# Design review: a minibinder against a Paenibacillaceae cupin domain protein

The target is a cupin domain protein from Paenibacillaceae.

Target sequence: MPRFDEWHASGPGIERKIFPPGETIMSMMAKLRAGAVGAAHSHPHEQLTFVVSGRLRLEMNGALSVAEAGEQFVIPGGAVHEVTALADTVVVETFTPLRADLLATIADDE

Starting binder: MTREEALRRAERAFLRAVRRAGGKYSRRTERQLRYGFRSFFNNAGGLLIRRRKRRAAFAALASNFPEFDERDARAIFRAVLRALR

Here is the predicted structure of the unmutated complex.
């Protein structure tokens, strides 16, 4: 099971590092190898996806957009979205309210 | 049972249980329900078969569908658990 502040596999070509949450807001980092796909999904939590390095394509609401280093997507709560890494990419993803589904995966012994 | 089969069974049970609540949750399209459930399952689905983790699994499901009242959320969660027997 994942631990806070550690890199863990999260699907083909994707790793995550989940940080300890705040009271109402949380962040994680993700590394995506070029070509990796964060498959289409949705959640009610509003999300910011800040690109630290690389190039990320977002598909949302029938439109495609691209963010490079220093750029950010805003993903409204409830929006179905899919991302594709167009290069090896590192992002910080921030959510509010807290993602109980992500936090439930964290090992208890921390 | 494979993870793919588990997802199919769990998602089907989820959708049936939401429909059983009638028009109460009609603001969500079936597509939105499927992708919301898949988000839950991809992250927390493995907790469904762990008895010690059922409270956390329920909280994870409920977090992805905040519009469900508590009684419906519990009934839906129970239907999902039964599908994975």
């Amino acid at each position: 099971m994942p631990r806070f502040d550690e890199w863990h596999a999260s699907g083909p070509g994707i790793e995550r590092k989940i940080f300890p949450p705040g009271e109402t807001i949380m962040s994680m980092m993700a590394k995506l190898r070029a070509g990796a796909v964060g498959a289409a999904h949705s959640h009610p939590h509003e999300q910011l996806t800040f690109v630290v390095s690389g190039r990320l394509r977002l598909e949302m609401n029938g439109a495609l957009s691209v963010a490079e280093a220093g750029e950010q997507f805003v993903i409204p709560g409830g929006a179905v979205h899919e991302v594709t890494a167009l290069a090896d990419t590192v992002v910080v993803e921030t959510f509010t309210p807290l993602r109980a589904d992500l936090l439930a995966t964290i090992a208890d012994d921390e | 049972m494979t993870r793919e089969e588990a997802l199919r069974r769990a998602e089907r049970a989820f959708l049936r249980a939401v429909r059983r609540a009638g028009g109460k949750y009609s603001r969500r399209t079936e597509r939105q329900l499927r992708y919301g459930f898949r988000s839950f399952f991809n992250n927390a689905g493995g907790l469904l078969i762990r008895r010690r983790k059922r409270r956390a699994a329920f909280a994870a499901l409920a977090s992805n569908f905040p519009e469900f009242d508590e009684r419906d959320a519990r009934a839906i969660f129970r239907a999902v658990l039964r599908a994975l027997r």

All structures and binding effects here are computed rather than measured, and may not hold in experiment.

## The target's A100–T105 helix and the loop beyond it

Step 1 makes the substitution A60N in binder helix 3, where alanine rests against target D101. With A60N, the predicted affinity of the binder for the target falls sharply. The variant cannot be placed reliably on the target, but a plausible reason is that asparagine needs more room than this spot offers. The starting design remains the current lead.

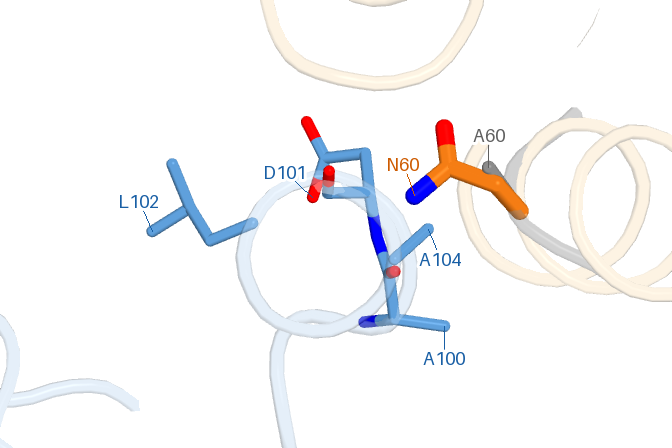
A60N laid onto the earlier design's pose, with the old side chain gray, the new one orange, and target A100, D101, L102 and A104 blue. Here and below, any dashes link polar atoms that lie close in one sampled model; only those that persist from model to model count as bonds in the text.

Step 2 tries K53V, replacing a binder loop lysine that forms a salt bridge with target D108. Against the current lead, K53V is predicted to bind more weakly. No dependable binding arrangement emerges. Valine has neither the charge nor the reach to pair with the aspartate, which probably explains the loss, and K53 stays.

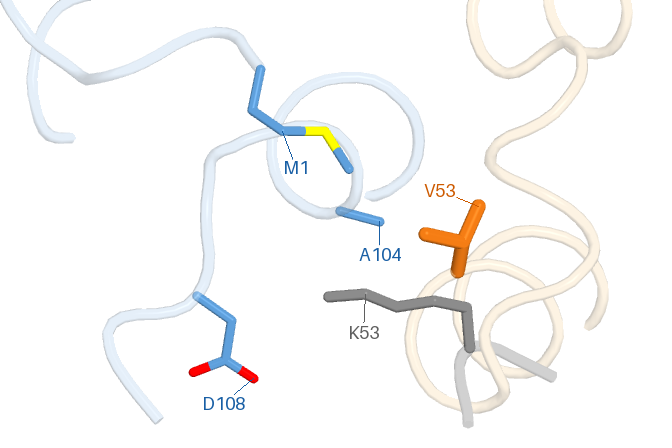
K53V with target M1, A104 and D108.

Step 3 makes A44V in binder helix 2, at another alanine touching target D101. In silico, A44V should raise affinity for the target greatly. Valine still lies against D101, while binder N43 gives up its contact with target L102. The extra methyl groups may fill the space beside the target helix more snugly. This variant becomes the current lead.

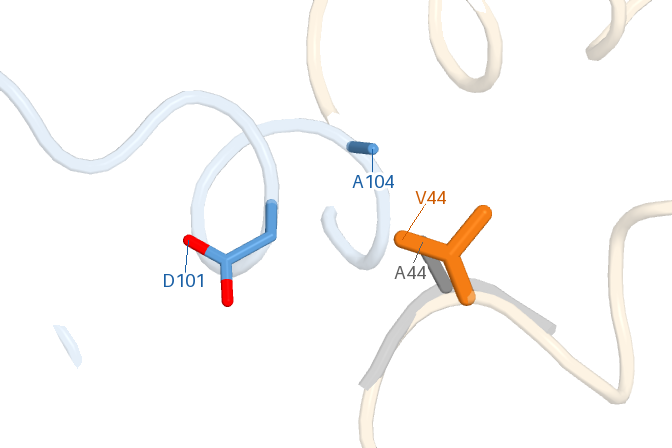
A44V with target D101 and A104.

Step 4 tests A56E in binder helix 3, where alanine meets target A104. Once A56E is introduced, the modelled interaction weakens severely. The complex is too uncertain to assign new contacts. A long, charged side chain likely fits poorly where alanine faced alanine, and nearby target D108 may repel it. A56 is retained.

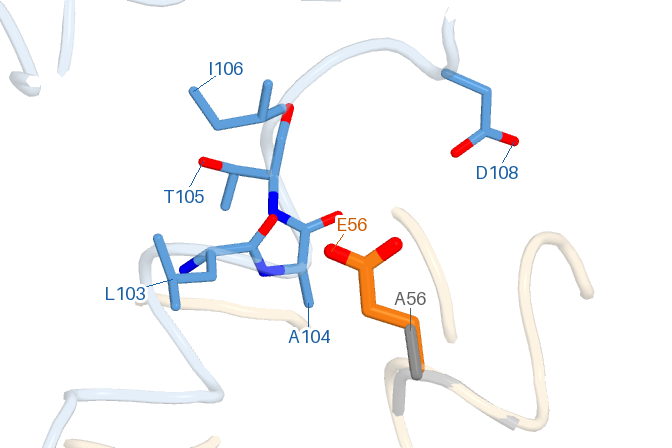
A56E laid onto the earlier design's pose, near target L103, A104, T105, I106 and D108.

Step 5 returns to the binder alanine in helix 3 that faces target D101, with A60D. With this substitution, computed affinity drops steeply, and again no trustworthy pose results. Repulsion between the aspartates could contribute, but neutral asparagine also fares badly here, so size or polarity is the likelier common cause. The lead keeps A60.

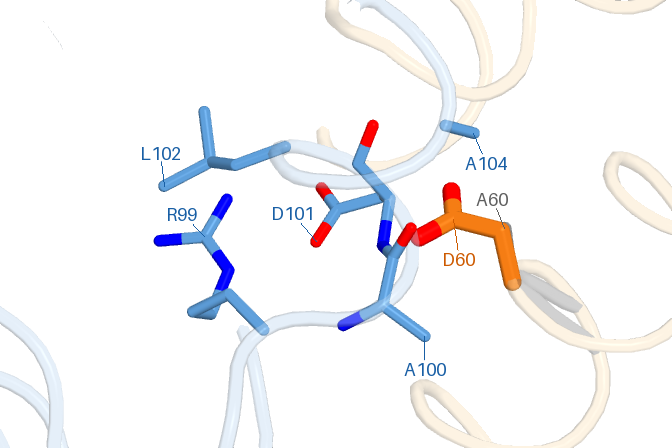
A60D laid onto the earlier design's pose, near target R99, A100, D101, L102 and A104.

## The target's A40–S42 loop and V80

Step 6 makes Y35H in binder helix 2. The tyrosine lies against target A40, H41 and V80, and its backbone hydrogen-bonds to that of target S42. Compared with the current lead, Y35H gives weaker predicted binding. Histidine keeps all these contacts, so they do not explain the difference, though its smaller, more polar ring may cover the patch less well. Y35 stays.

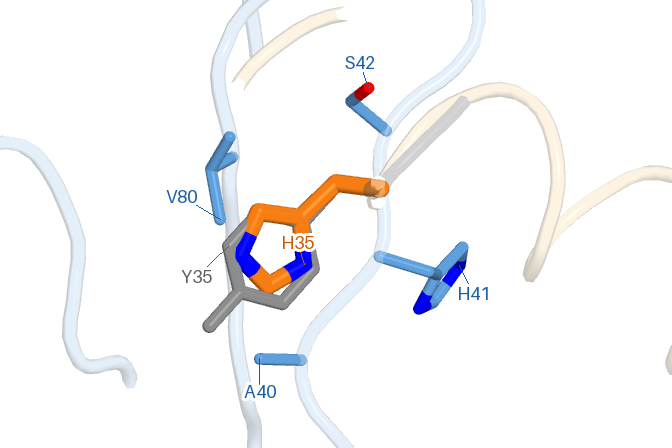
Y35H with target A40, H41, S42 and V80.

## Binder positions outside the contact surface

Step 7 introduces G46D in binder helix 2, at a glycine with no consistent target contact. By calculation, G46D should raise affinity. Aspartate makes no lasting contact either, so any benefit is presumably indirect: replacing flexible glycine may steady the helix that carries much of the interface. G46D joins A44V in the current lead.

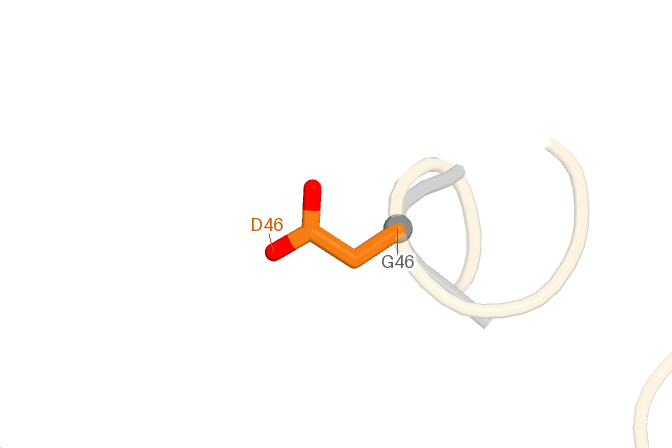
G46D, with no target residue close enough to draw.

Step 8 tries A75R in binder helix 4, where alanine does not engage the target. Once A75R is introduced, the predicted interaction persists essentially unaltered. Arginine also stays clear of the target, which probably accounts for the indifference. It is not carried forward.

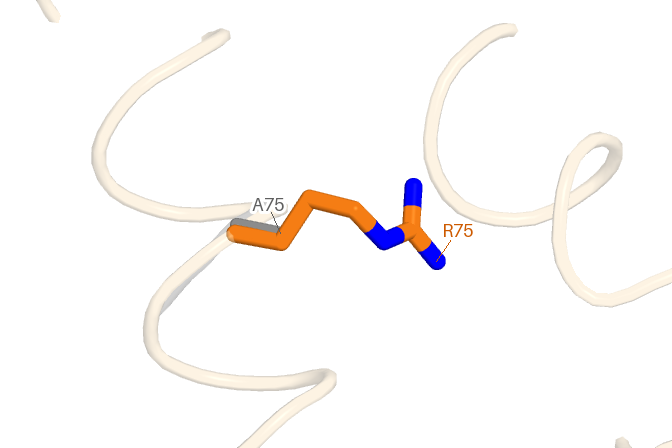
A75R, with no target residue within drawing range.

Step 9 makes L7Y in binder helix 1, at a leucine that also lacks a regular target partner. With L7Y, the computed affinity of the binder for the target rises. Tyrosine gains no stable contact, and binder S39 loses a hydrogen bond to the backbone of target S42. The contacts do not explain the gain, though altered packing within the binder might. The current lead now carries L7Y, A44V and G46D.

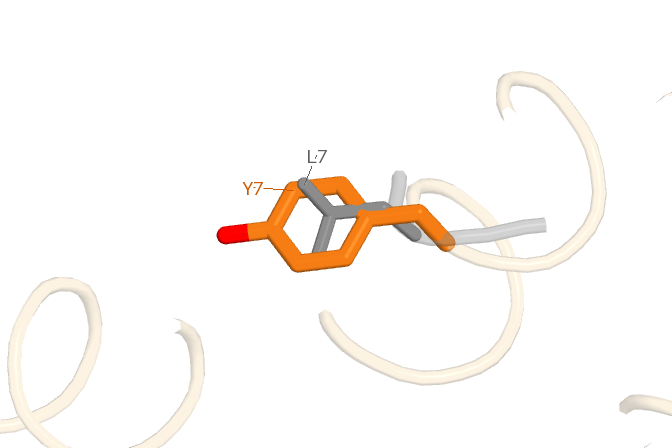
L7Y, with no target residue near enough to show.

## Binder helix 2 against target H41, S42 and D101

Step 10 tests S39Y, at a binder serine that sits against target H41. Relative to the current lead, S39Y is predicted to be far weaker. Tyrosine touches target H41, H43 and R99 and hydrogen-bonds to R99, but the backbones of binder Y35 and G36 lose their hydrogen bonds to target S42. The ring probably props the helix away from the loop, at a cost the added contacts cannot repay. S39 stays.

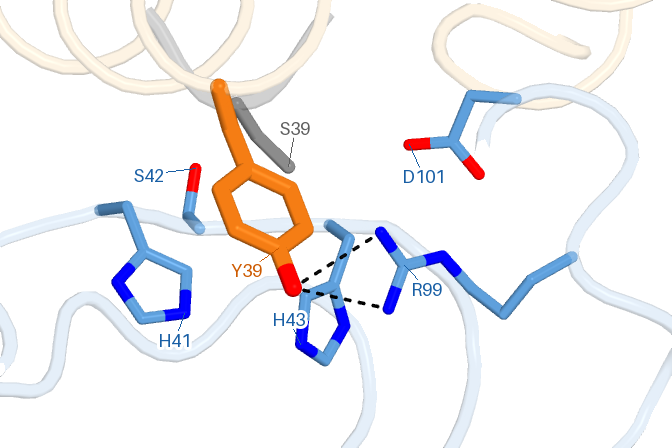
S39Y with target H41, S42, H43, R99 and D101.

Step 11 makes Y35E, removing the binder ring that covers target A40, H41 and V80. In silico, Y35E should lower affinity substantially. Glutamate holds on to V80 alone, and the backbone hydrogen bonds from binder positions 35 and 36 to target S42 disappear. A flexible, charged side chain seems a poor match for this partly nonpolar patch, and the lead is unchanged.

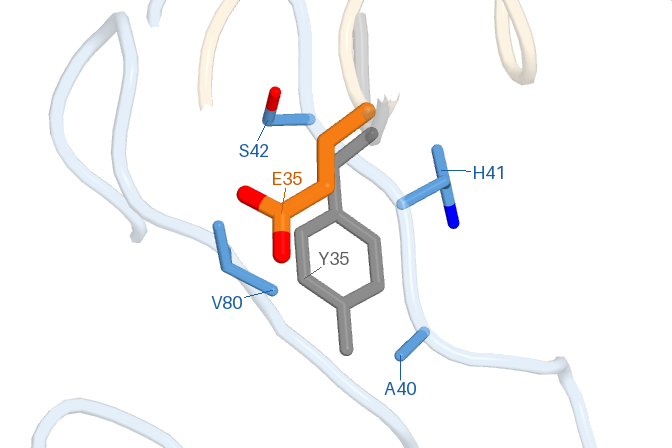
Y35E with target A40, H41, S42 and V80.

Step 12 tries N43Y. The binder asparagine hydrogen-bonds to target R16 and D101 and also nestles against D101. Once N43Y is introduced, the modelled interaction weakens. Tyrosine touches target R16, D101 and L102 without those hydrogen bonds, and binder G36 loses its bond to target S42. A compact amide, able to both donate and accept, likely suits these oppositely charged partners better. N43 is kept.

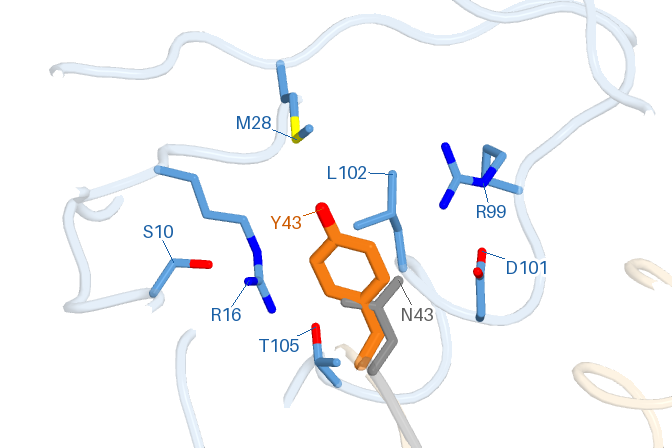
N43Y among target residues including R16, D101 and L102.

## Along the target's A40–H45 loop

Step 13 makes R38V in binder helix 2, where arginine hydrogen-bonds to the backbone of target A40. With R38V, predicted affinity stays about where it was. Valine gives up that bond and leans on target H41 instead. Either the exchange is roughly even or neither contact contributes much. The lead retains R38.

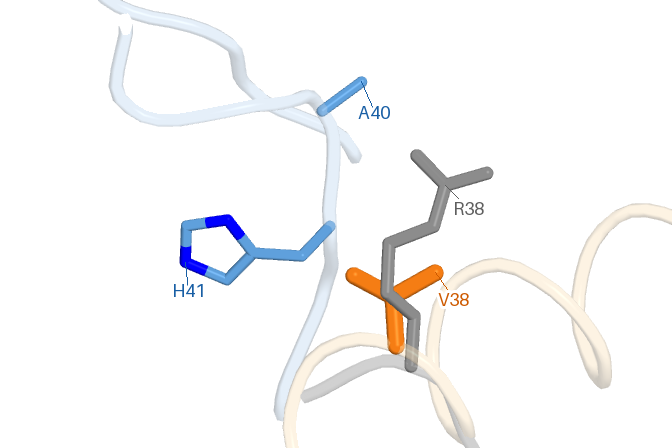
R38V with target A40 and H41.

Step 14 tests S63A in binder helix 3, at a serine hydrogen-bonded to target H45. Set against the current lead, S63A is roughly equivalent in computed binding. Alanine only grazes target P44, H45 and A100. The hydrogen bond appears to add little, perhaps because water can satisfy the histidine equally well. The substitution is not adopted.

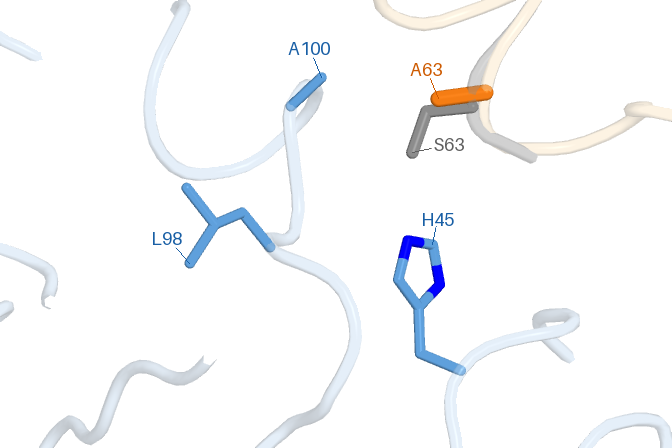
S63A with target H45, L98 and A100.

Step 15 tries Y35L, again at the binder tyrosine over target A40, H41 and V80. According to the calculation, Y35L should lower affinity. Leucine reaches the same residues, but binder positions 35 and 36 lose their backbone hydrogen bonds to target S42. Taken with histidine and glutamate, this suggests that a broad aromatic ring matters and that hydrophobicity alone is insufficient. Y35 remains.

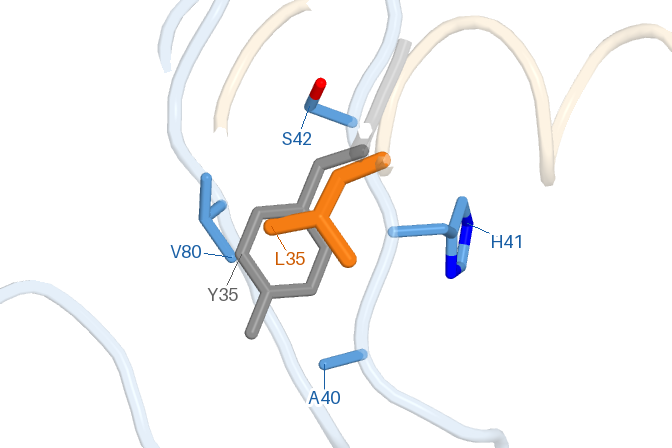
Y35L with target A40, H41, S42 and V80.

## Binder helix 2 at target A104 and H41

Step 16 makes L47G, removing a binder side chain that rests on target A104. Once L47G is introduced, the interaction is expected to weaken. Glycine has no persistent target contact, although binder N43 now touches target T105. Lost nonpolar packing and a more flexible helix could both be responsible. L47 stays.

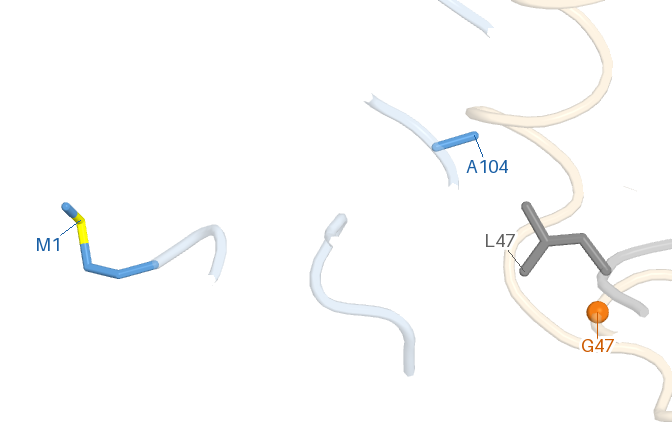
L47G with target M1 and A104.

Step 17 tests S39L, at the binder serine next to target H41. With S39L, modelled affinity falls markedly. Leucine meets target H41 and H43, while binder N43 and S63 pick up target T105 and A100, respectively. However, binder Y35 and G36 lose their backbone bonds to target S42, and binder V44 leaves target D101. As with tyrosine, bulk here seems to unseat the helix, and S39 is kept.

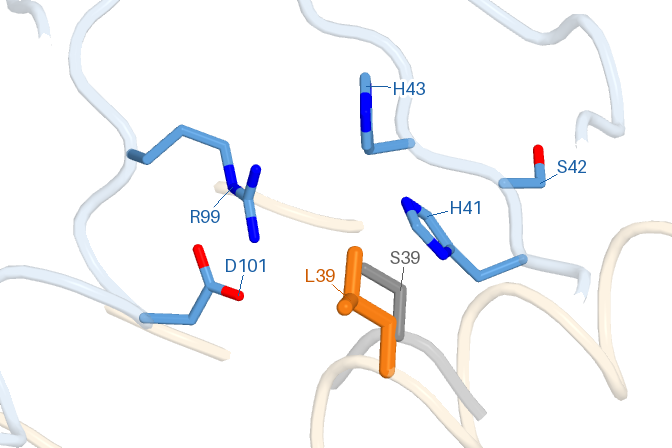
S39L with target H41, S42, H43, R99 and D101.

## The interface as a whole

The best design overall is the lead from step 9, carrying L7Y, A44V and G46D. It is predicted to bind far more strongly than the starting design, and its interface is modelled with confidence.

Final binder: MTREEAYRRAERAFLRAVRRAGGKYSRRTERQLRYGFRSFFNNVGDLLIRRRKRRAAFAALASNFPEFDERDARAIFRAVLRALR

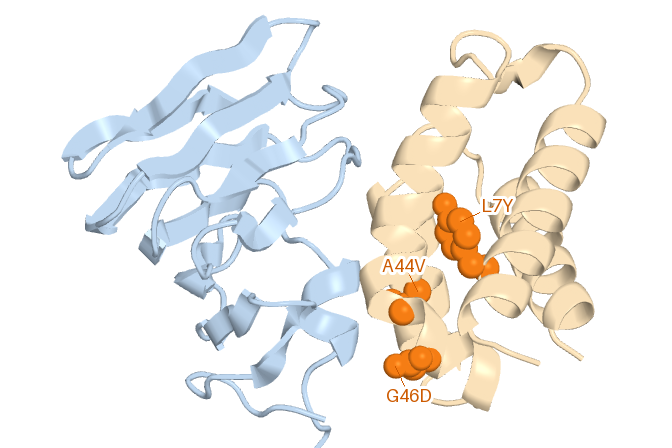
The final complex, with the target pale blue, the binder pale orange, and side chains that differ from the start as orange spheres.

The predictions favor a binder whose helix 2 lies close against both the target's A40–S42 loop and the helix bearing D101. At the loop, they favor tyrosine at binder position 35 and a small residue such as serine at 39, with the backbones of 35 and 36 hydrogen-bonded to target S42. Asparagine suits binder position 43, where it links target R16 and D101.

Against the target helix, the preferred binder residues are nonpolar and closely sized: valine at 44, leucine at 47, and alanine at 56 and 60. Binder K53 supplies a positive charge for target D108. Away from the contacts, binder Y7 and D46 improve predicted binding for uncertain reasons, while positions 38, 63 and 75 each tolerate the substitution tried.

The predictions argue against bulk at binder positions 39 and 43, larger polar or acidic residues at 56 and 60, and giving up the tyrosine ring at 35, the side chain at 47 or the lysine at 53. Added side-chain contacts do not pay in any variant that also loses the backbone hydrogen bonds to target S42 from binder positions 35 and 36.